# Shaping an antibody interface against ApaG

An exposed β-sheet poses a mixed chemical problem. Its nonpolar side chains lie among hydroxyls, amides and charges, and a binder must cover the former while compensating the latter for the water they lose. The site considered here, on protein ApaG from Shewanella denitrificans, combines such strands with neighbouring loops and a short helical segment.

The target sequence is: MSFPIDSIKIKVESHFLAQQSSLLEGKYVFSYTVTIVNLSDINVTLKSRHWIITDANGAESQVKGPGVVGETPTIAPNNAYQYTSGTVFETPVGFMHGRYTMESGLGETFEASIPSFRLAMPGVMQ

The starting antibody Fv is: VH: EVQLVQSGAEVKKPGESLKISCKGSGYSFTSFNIGWVRQMPGKGLEWMGIIYPSSSHIRYSPSFQGQVTISADKSISTAYLQWSSLKASDTAMYYCARLEWVGDYEQKIDYWGQGTLVTVSS VL: QSVLTQPPSVSGAPGQRVTISCTGSSSNMGEGSLVHWYQQLPGTAPKLLIYGNNKRPSGVPDRFSGSKSGTSASLAITGLQSEDEADYYCQSTDFPSNYQVFGGGTKLTVL

A model of the two together, with the target as the first chain:
Amino acid sequence: MSFPIDSIKIKVESHFLAQQSSLLEGKYVFSYTVTIVNLSDINVTLKSRHWIITDANGAESQVKGPGVVGETPTIAPNNAYQYTSGTVFETPVGFMHGRYTMESGLGETFEASIPSFRLAMPGVMQ
Amino acid sequence: EVQLVQSGAEVKKPGESLKISCKGSGYSFTSFNIGWVRQMPGKGLEWMGIIYPSSSHIRYSPSFQGQVTISADKSISTAYLQWSSLKASDTAMYYCARLEWVGDYEQKIDYWGQGTLVTVSS
Amino acid sequence: QSVLTQPPSVSGAPGQRVTISCTGSSSNMGEGSLVHWYQQLPGTAPKLLIYGNNKRPSGVPDRFSGSKSGTSASLAITGLQSEDEADYYCQSTDFPSNYQVFGGGTKLTVL
Repeated sequence: MSFPIDSIKIKVESHFLAQQSSLLEGKYVFSYTVTIVNLSDINVTLKSRHWIITDANGAESQVKGPGVVGETPTIAPNNAYQYTSGTVFETPVGFMHGRYTMESGLGETFEASIPSFRLAMPGVMQ
Repeated sequence: EVQLVQSGAEVKKPGESLKISCKGSGYSFTSFNIGWVRQMPGKGLEWMGIIYPSSSHIRYSPSFQGQVTISADKSISTAYLQWSSLKASDTAMYYCARLEWVGDYEQKIDYWGQGTLVTVSS
Repeated sequence: QSVLTQPPSVSGAPGQRVTISCTGSSSNMGEGSLVHWYQQLPGTAPKLLIYGNNKRPSGVPDRFSGSKSGTSASLAITGLQSEDEADYYCQSTDFPSNYQVFGGGTKLTVL
């Protein structure tokens, strides 16, 4: 049986960092906190990340790399892993989505999709 | 007005424990990350690790993993660096550093503490 | 060993121009990477001098400038002054591990 990918739940919260931002310089700084929950009955290990980042002008950039924040965590059944990172936009609104490449405790490699989320300075309407 | 004020110099013997502090003021403590940098006598700067006070996530440089403990108490805007058992080779100046994001996953140090000299001798 | 390579020392006379190099790898100084520079005056904590390859924070004189090409960065100091005598360190982020790396430092002597 293949790994039930839908048993991996990913949630992201973003926060505007006003004290690190400068509207005059066009610098809009955000943190984002990712929570990854393993609802399966076997261990999963996060191997790599792939982020697709889009600003309000439609400019796209990508970030790929091993692990997250320098770690390749193993998440036990019914447990979660959480981390925080940052990003800088030239526009007050932007979007991120992507995927994690993961490995099950039985050696199967699969991708878990990261749902798109909006990063916006407070007070900016969509 | 942003300040990182570190605890005073320490003179210790091998095998003793030590916890040094770095208090941030003039800014929202959880809005920035705090790193630690070692400078051995006559040597350069070495990255030790970082704490993200908002999430309490901690990351160590490989050379320092398992050698020290980084922590923070955000209720008093203070980060800590701790040894359970000091060695003579831990003799160094230790700086705390405030980090600011400058690009995707990239950070710079915008403010440094004054440093804490730790001397470990028998 | 430092992850980023700097010359151990450079020297210049007052009024002259000096440069300090910083060389890394594709993993920490590749395309799109950012390099920061710190000045450490004798007996003091370091302070930020240049960030984002070539940007000066408020209060840093314009005789300090930075550049980056390929996996190499350079700090330039023009109009050299006796108070510029210090140690200079470059810093970048190692992209895969996301931790900070420093150069070995360069001692600048003003003759």

Residues are numbered sequentially along each chain. All structures and outcomes come from prediction and computed scoring, with no experimental confirmation. Each variant carries one or more swaps and is compared with the template, the best design up to that point.

## The heavy-chain loops and the light-chain edge

Heavy-chain p.Trp101Asn greatly reduces predicted binding. In the template, this CDR-H3 tryptophan lies against target Val29, Ser85 and Gly86, while its backbone hydrogen-bonds to target Gln20. The variant has no reliable pose, plausibly because a small polar amide cannot cover the sheet as an indole does.

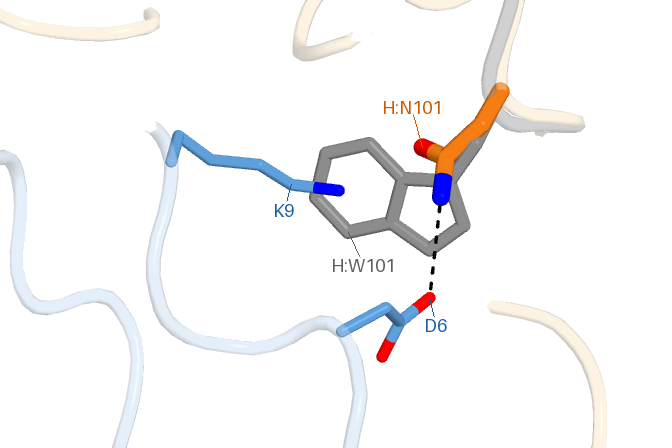
Heavy-chain p.Trp101Asn is shown with the old binder laid onto the new pose, the old side chain gray, the new one orange, and target Asp6 and Lys9 blue. These views use one predicted model apiece and draw its polar contacts as dashes; a bond that most other predictions lack is treated as absent in the text.

Heavy-chain p.Tyr27Lys/p.Ser28Gln/p.Arg59Phe is far inferior by the score. Originally, heavy-chain Tyr27 grazes target Gln19, the Ser28 backbone bonds to that glutamine, and Arg59 rests on target Val69 and bonds to its backbone. Phenylalanine cannot supply that last bond, but the complex is too uncertain to assign blame.

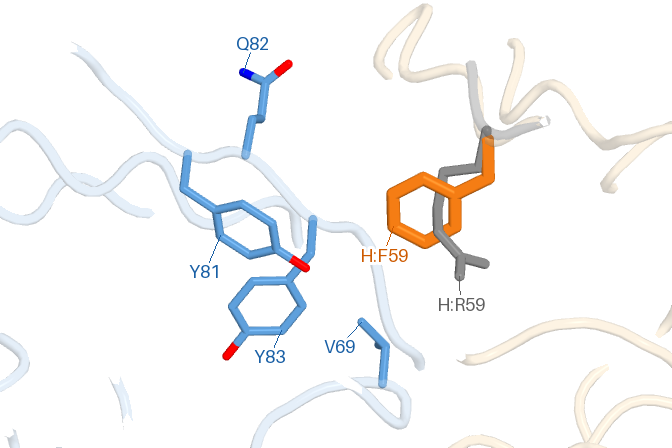
Heavy-chain p.Arg59Phe appears with target Val69, Tyr81, Gln82 and Tyr83, the old binder overlaid on the new pose.

With heavy-chain p.Phe32Arg/p.Glu100Gln, predicted binding is sharply reduced. The template's phenylalanine covers target Gln19 and Gln20, and its glutamate forms a salt bridge with target Lys27. No dependable pose emerges, though both swaps make the binder more positive, which may be unwelcome near a lysine.

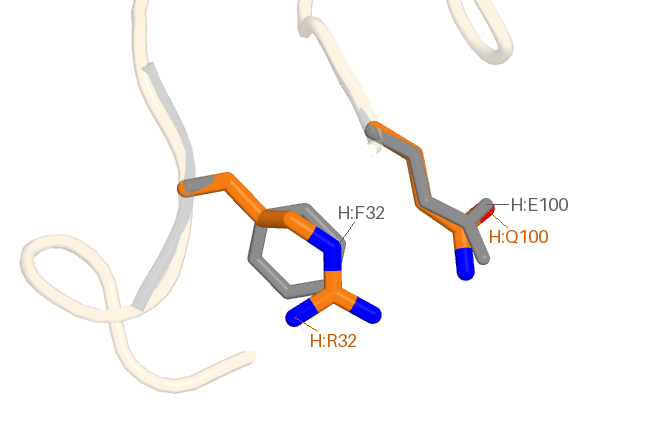
Heavy-chain p.Phe32Arg/p.Glu100Gln is shown with the old binder overlaid on the new pose and no target residue near enough to draw.

Heavy-chain p.Gly103Phe with light-chain p.Asn98Ile is also far inferior by the score. The glycine lies just within reach of target Val88, and the asparagine rests on target Val69. A bulky ring could crowd CDR-H3, but the variant's placement is uncertain and neither swap is tested alone.

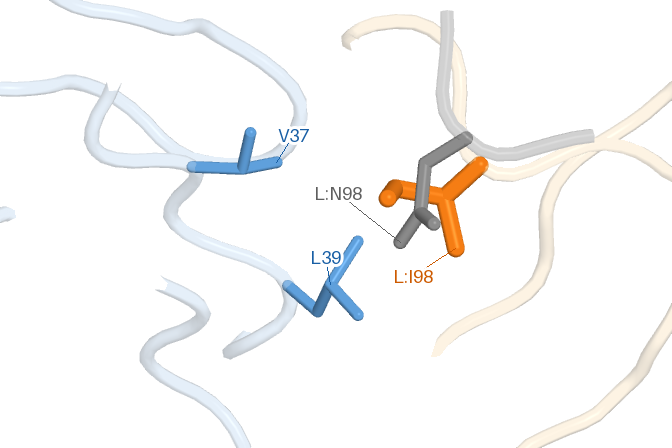
Light-chain p.Asn98Ile appears with target Val37 and Leu39, the old binder overlaid on the new pose.

Heavy-chain p.Ser28Thr/p.Ile58Thr reduces predicted binding. The serine bonds to target Gln19 through its backbone, which threonine could also do, and the isoleucine has no consistent target contact. With no trustworthy new pose, the contacts do not explain the loss.

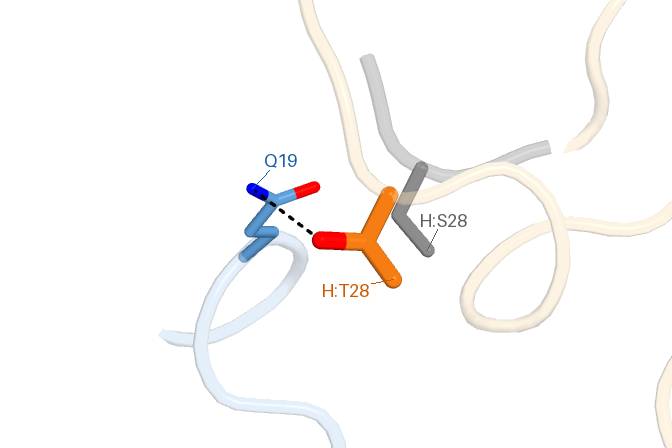
Heavy-chain p.Ser28Thr is shown beside target Gln19.

## CDR-H3 against the sheet

The variant with heavy-chain p.Phe32Tyr/p.Tyr105Met is inferior by the score. In the template, heavy-chain Phe32 covers the target's helical glutamines, while heavy-chain Tyr105 hydrogen-bonds to target Tyr32 and Trp51 and lies against target Tyr32, Val63 and Ser85. Methionine lacks both ring and hydroxyl, which may matter, but its own contacts cannot be established.

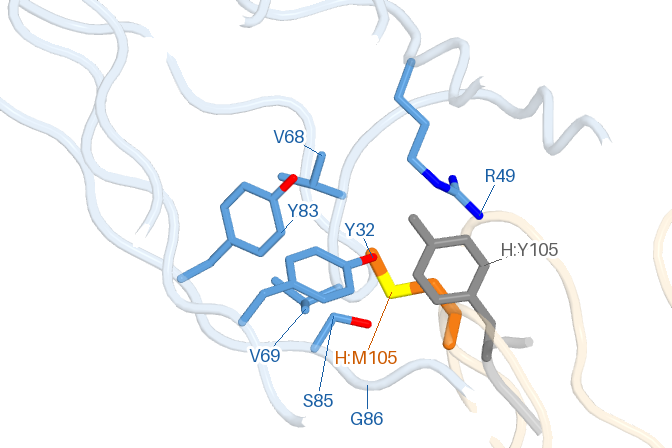
Heavy-chain p.Tyr105Met is shown among target residues including Tyr32, Arg49 and Ser85.

On its own, heavy-chain p.Tyr105Leu reduces predicted binding. The pose is again unreliable, but here the loss belongs to one position. In this template, an aliphatic side chain apparently cannot replace the tyrosine's combination of packing and hydrogen bonding.

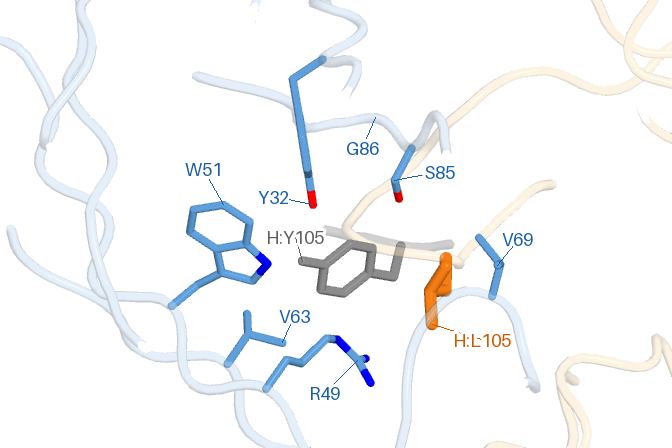
Heavy-chain p.Tyr105Leu is shown among target residues including Tyr32, Trp51 and Val63.

Heavy-chain p.Tyr52Phe/p.Gly103Ala/p.Asp104Ala is superior by the score and becomes the template. Heavy-chain Phe52 settles against target Thr84, which the tyrosine only brushed, and heavy-chain Ala103 grazes target Gly86 and Val88. Heavy-chain Ala104 trades a hydrogen bond to target Thr87 for light contacts that include target Ile53 and Val63. Removing a carboxylate from these nonpolar surroundings may help, although the credit cannot be divided.

Elsewhere in the heavy chain, Arg59 gains packing against target Glu71 and Trp101 gains a backbone bond to target Lys27. Heavy-chain Tyr105 loses its bond to target Tyr32 and its contact with target Ser85.

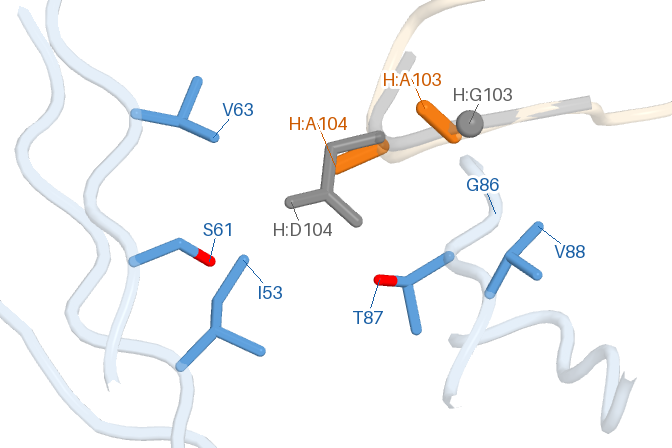
Heavy-chain p.Gly103Ala/p.Asp104Ala is shown with target residues including Ile53, Val63, Thr87 and Val88.

Predicted binding is greatly reduced by heavy-chain p.Tyr27Thr/p.His57Met/p.Trp101Asn. The tyrosine and histidine make only glancing contacts, whereas the tryptophan covers the patch around target Val29. No credible pose remains. Since the same asparagine swap was costly alone, it is the likeliest cause.

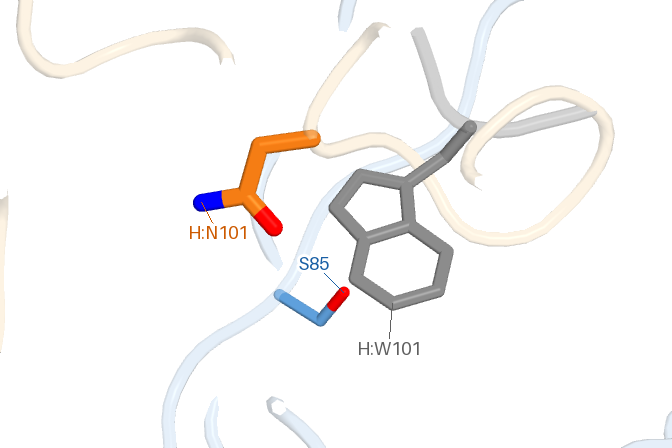
Heavy-chain p.Trp101Asn appears with target Ser85, the old binder overlaid on the new pose.

## The charged flanks of the site

Heavy-chain p.Ser28Asn/p.Arg59Leu/p.Glu100Tyr is inferior by the score. The asparagine preserves the backbone bond to target Gln19. Leucine still touches target Val69, but gives up the arginine's bond to that residue's backbone and its salt bridge with target Glu71. Tyrosine replaces the salt bridge to target Lys27 with a hydrogen bond and also bonds to the backbone of target Gln20. The lost ion pairs may outweigh these gains, even with new bonds from heavy-chain His57 to target Gln82 and Thr84, though the two pairs need not matter equally.

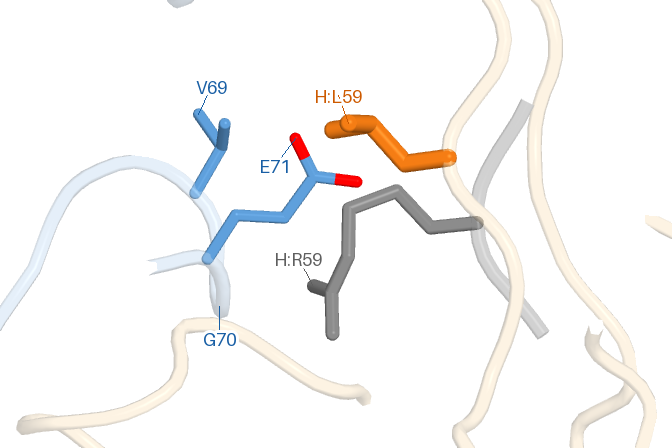
Heavy-chain p.Arg59Leu is shown with target Val69, Gly70 and Glu71.

Heavy-chain p.Glu100Leu/p.Ala104Pro leaves predicted binding greatly reduced. Leucine cannot pair with target Lys27, and proline restricts the backbone where alanine lay near target Thr87. Either could disturb CDR-H3, and the complex is too poorly defined to distinguish them.

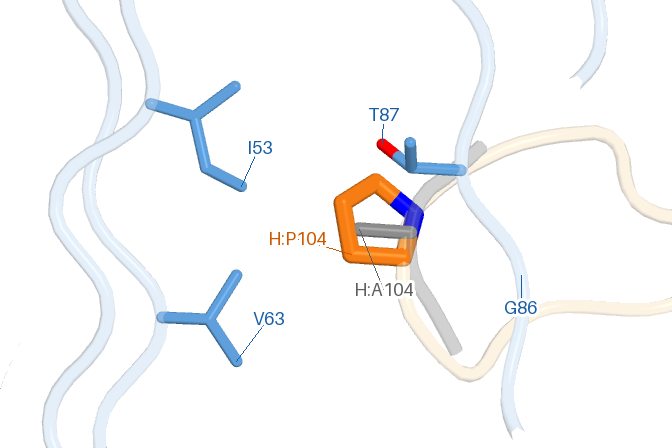
Heavy-chain p.Ala104Pro is shown with target Ile53, Val63, Gly86 and Thr87.

The single swap heavy-chain p.Arg59Ile improves predicted binding and is carried forward. Isoleucine keeps the contact with target Val69 while giving up both the bond to its backbone and the salt bridge with target Glu71. Those polar contacts are therefore dispensable in the model. A compact, β-branched side chain may fit the valine at less cost in flexibility and desolvation. The earlier leucine variant may have suffered from its different shape or from its companion swaps.

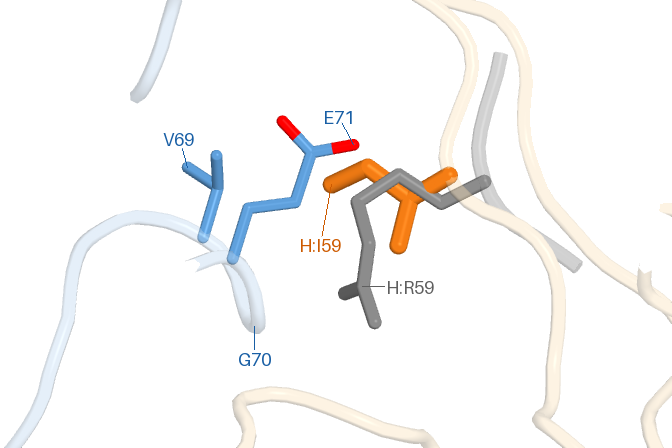
Heavy-chain p.Arg59Ile is shown with target Val69, Gly70 and Glu71.

## Aromatic contacts with helix and sheet

With heavy-chain p.Ser28Thr/p.Trp101Phe and light-chain p.Pro96Asp, predicted binding is essentially unchanged, and the template stays. Phenylalanine loses contact with target Ser85 but retains target Val29 and Gly86, along with the backbone bonds to target Gln20 and Lys27. Threonine adds a bond to target Gln19, aspartate still meets target Pro66, and light-chain Phe95 gains a backbone bond to target Arg49. A smaller ring seems adequate at heavy-chain position 101, though these gains could mask a cost.

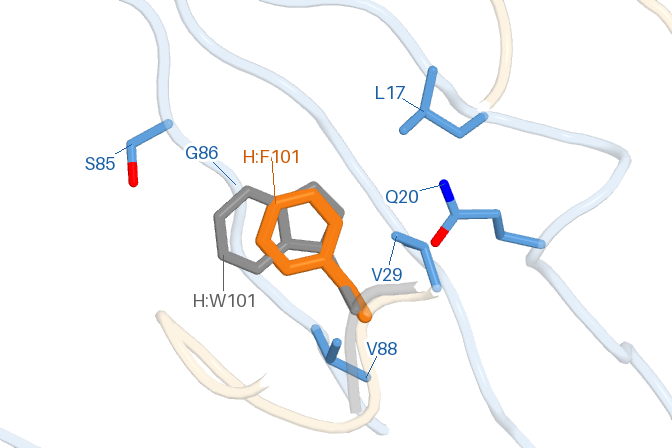
Heavy-chain p.Trp101Phe is shown with target residues including Gln20, Val29 and Gly86.

Heavy-chain p.Phe32Tyr/p.Tyr105Gly is about level by the score and is not retained. The new tyrosine keeps the packing on the helix and bonds to the backbone of target Gln19. Glycine gives up target Val63 but forms a backbone-to-backbone bond with target Gly86. Light-chain Phe95 and Pro96 gain backbone bonds to target Arg49, while heavy-chain Trp101 loses its bond to target Lys27. The new bonds may offset the missing ring, which already does less here than in the starting design.

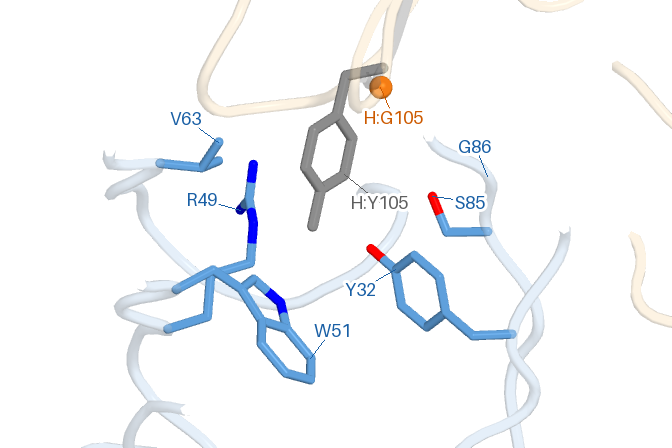
Heavy-chain p.Tyr105Gly is shown with target residues including Arg49, Val63 and Gly86.

Heavy-chain p.Phe32Ser/p.Trp101Tyr proves far inferior by the score. Serine removes the ring that covers target Gln19 and Gln20, and tyrosine brings a hydroxyl to the position facing target Val29. Either change might be responsible, as the variant cannot be placed with confidence.

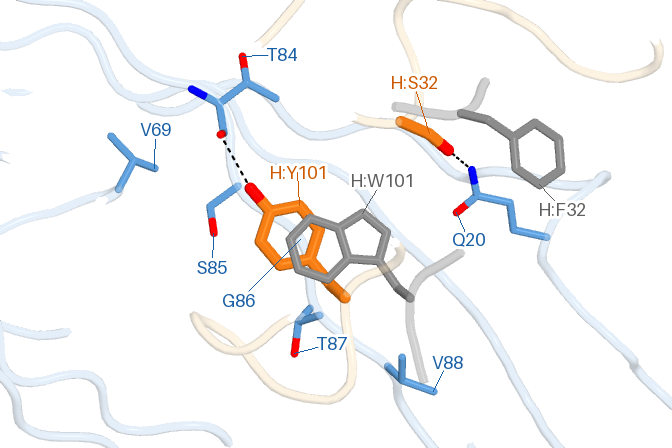
Heavy-chain p.Phe32Ser/p.Trp101Tyr is shown with target residues including Gln20, Ser85 and Gly86.

## The strands beneath CDR-H2 and CDR-H3

Predicted binding is improved by heavy-chain p.Ser54Ile/p.Ala104Gln, which becomes the template. Where serine only skimmed target Thr84, isoleucine lies against target His15. Glutamine preserves alanine's contact with target Thr87 and reaches target Tyr32 with a hydrogen bond. Light-chain Phe95 also gains packing against target Arg49, while heavy-chain His57 loses it against target Tyr81. Added nonpolar coverage and an uncharged hydrogen-bonding group are both plausible contributors.

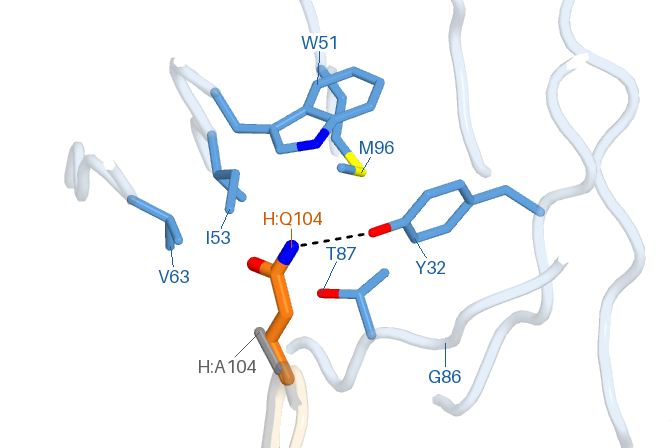
Heavy-chain p.Ala104Gln is shown with target residues including Tyr32, Trp51 and Thr87.

Heavy-chain p.Glu100Gln/p.Ala103Val/p.Tyr105Trp is inferior by the score. Tryptophan keeps target Val63, adds target Ile53 and bonds to target Ser85, while valine, like alanine, grazes target Val88. However, the salt bridge to target Lys27 disappears, heavy-chain Gln104 shifts its bond from target Tyr32 to Thr87, and light-chain Phe95 leaves target Arg49. These losses may outweigh what the larger ring adds.

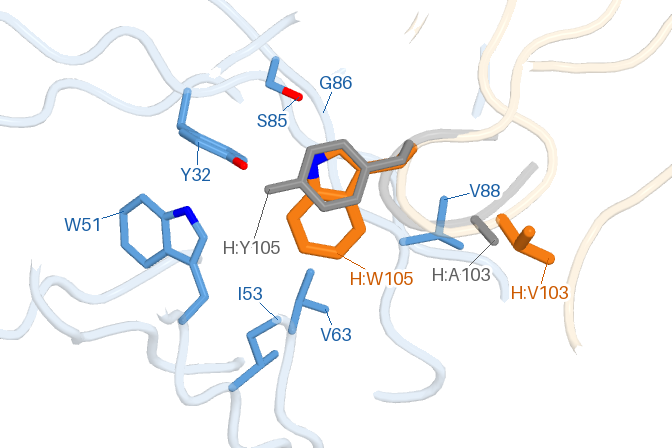
Heavy-chain p.Ala103Val/p.Tyr105Trp is shown with target residues including Ile53, Val63, Ser85 and Val88.

## Around the helical glutamines

Heavy-chain p.Phe32Leu/p.Glu100Ser/p.Ala103Lys greatly reduces predicted binding. Leucine and serine both still touch target Gln20, but the packing on target Gln19 and the salt bridge to target Lys27 are lost. Lysine brings a charge near target Val88 with only marginal contact. Heavy-chain Trp101 also loses its backbone bond to target Lys27, and new hydrogen bonds from heavy-chain Ser31 and His57 apparently fail to compensate.

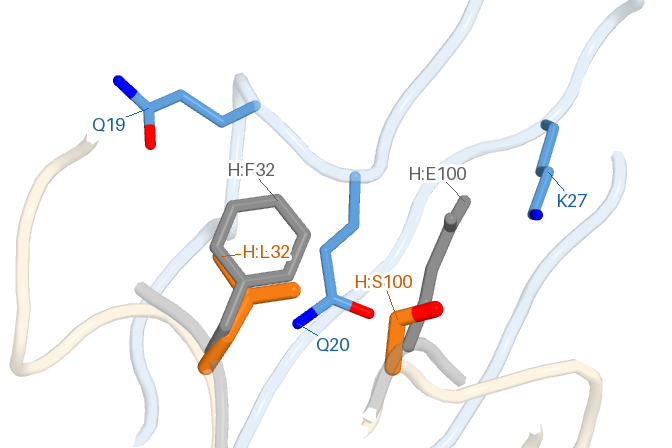
Heavy-chain p.Phe32Leu/p.Glu100Ser is shown with target Gln19, Gln20 and Lys27.

Heavy-chain p.Ser28Gly/p.Phe32His/p.Ala103Val leaves predicted binding about unchanged, so the template stands. Glycine keeps the backbone bond to target Gln19, histidine covers both helical glutamines, and valine remains at the fringe of target Val88. Heavy-chain Ser31 gains contact with target Gln19 as light-chain Phe95 loses target Val63. The result suggests that a flat ring at heavy-chain position 32 matters more than hydrophobicity.

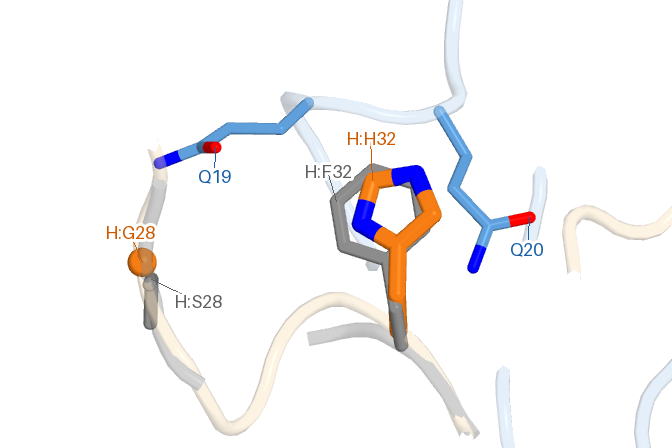
Heavy-chain p.Ser28Gly/p.Phe32His is shown with target Gln19 and Gln20.

## The interface as a whole

The best design carries heavy-chain p.Tyr52Phe/p.Ser54Ile/p.Arg59Ile/p.Gly103Ala/p.Asp104Gln and the original light chain. It is far superior to the start by the score, and its interface is predicted with confidence.

Its sequence is: VH: EVQLVQSGAEVKKPGESLKISCKGSGYSFTSFNIGWVRQMPGKGLEWMGIIFPISSHIIYSPSFQGQVTISADKSISTAYLQWSSLKASDTAMYYCARLEWVAQYEQKIDYWGQGTLVTVSS VL: QSVLTQPPSVSGAPGQRVTISCTGSSSNMGEGSLVHWYQQLPGTAPKLLIYGNNKRPSGVPDRFSGSKSGTSASLAITGLQSEDEADYYCQSTDFPSNYQVFGGGTKLTVL

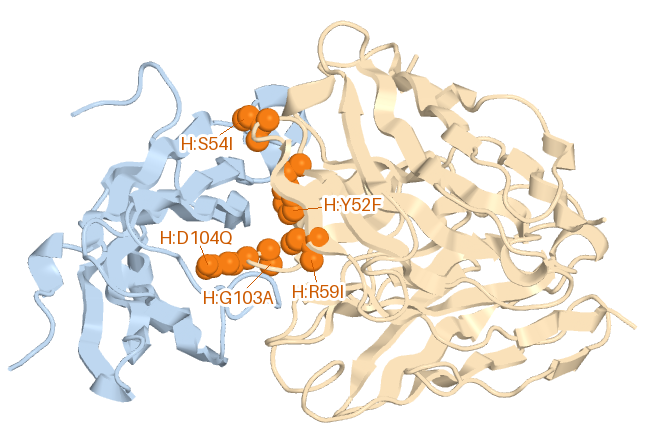
The whole final complex is shown with the target pale blue, the binder pale orange, and side chains that differ from the start as orange spheres.

The predictions favor an aromatic side chain at heavy-chain position 101, over target Val29 and Gly86: tryptophan, or possibly phenylalanine. They also favor a ring at heavy-chain position 32 against target Gln19 and Gln20, where phenylalanine, tyrosine and histidine can each serve. Heavy-chain Glu100 is worth keeping opposite target Lys27, since every variant that replaces it is inferior, although none changes it alone.

In CDR-H2, isoleucine at heavy-chain position 59 against target Val69 has the most direct support. Heavy-chain Phe52 and Ile54, a small residue at 103 and a neutral glutamine at 104 are favored as parts of combined swaps. Heavy-chain position 28 works mainly through its backbone, while tyrosine remains a sound choice at heavy-chain 105, where the need for a ring seems to depend on context. Light-chain residues 95 to 98 complete the interface along target Val63 to Gly70.

The clearest swap to avoid is asparagine at heavy-chain position 101, followed by leucine at 105. With less certainty, the predictions also disfavor heavy chains that lose the ring at 32 or the negative charge at 100, carry phenylalanine or lysine at 103, or place proline at 104.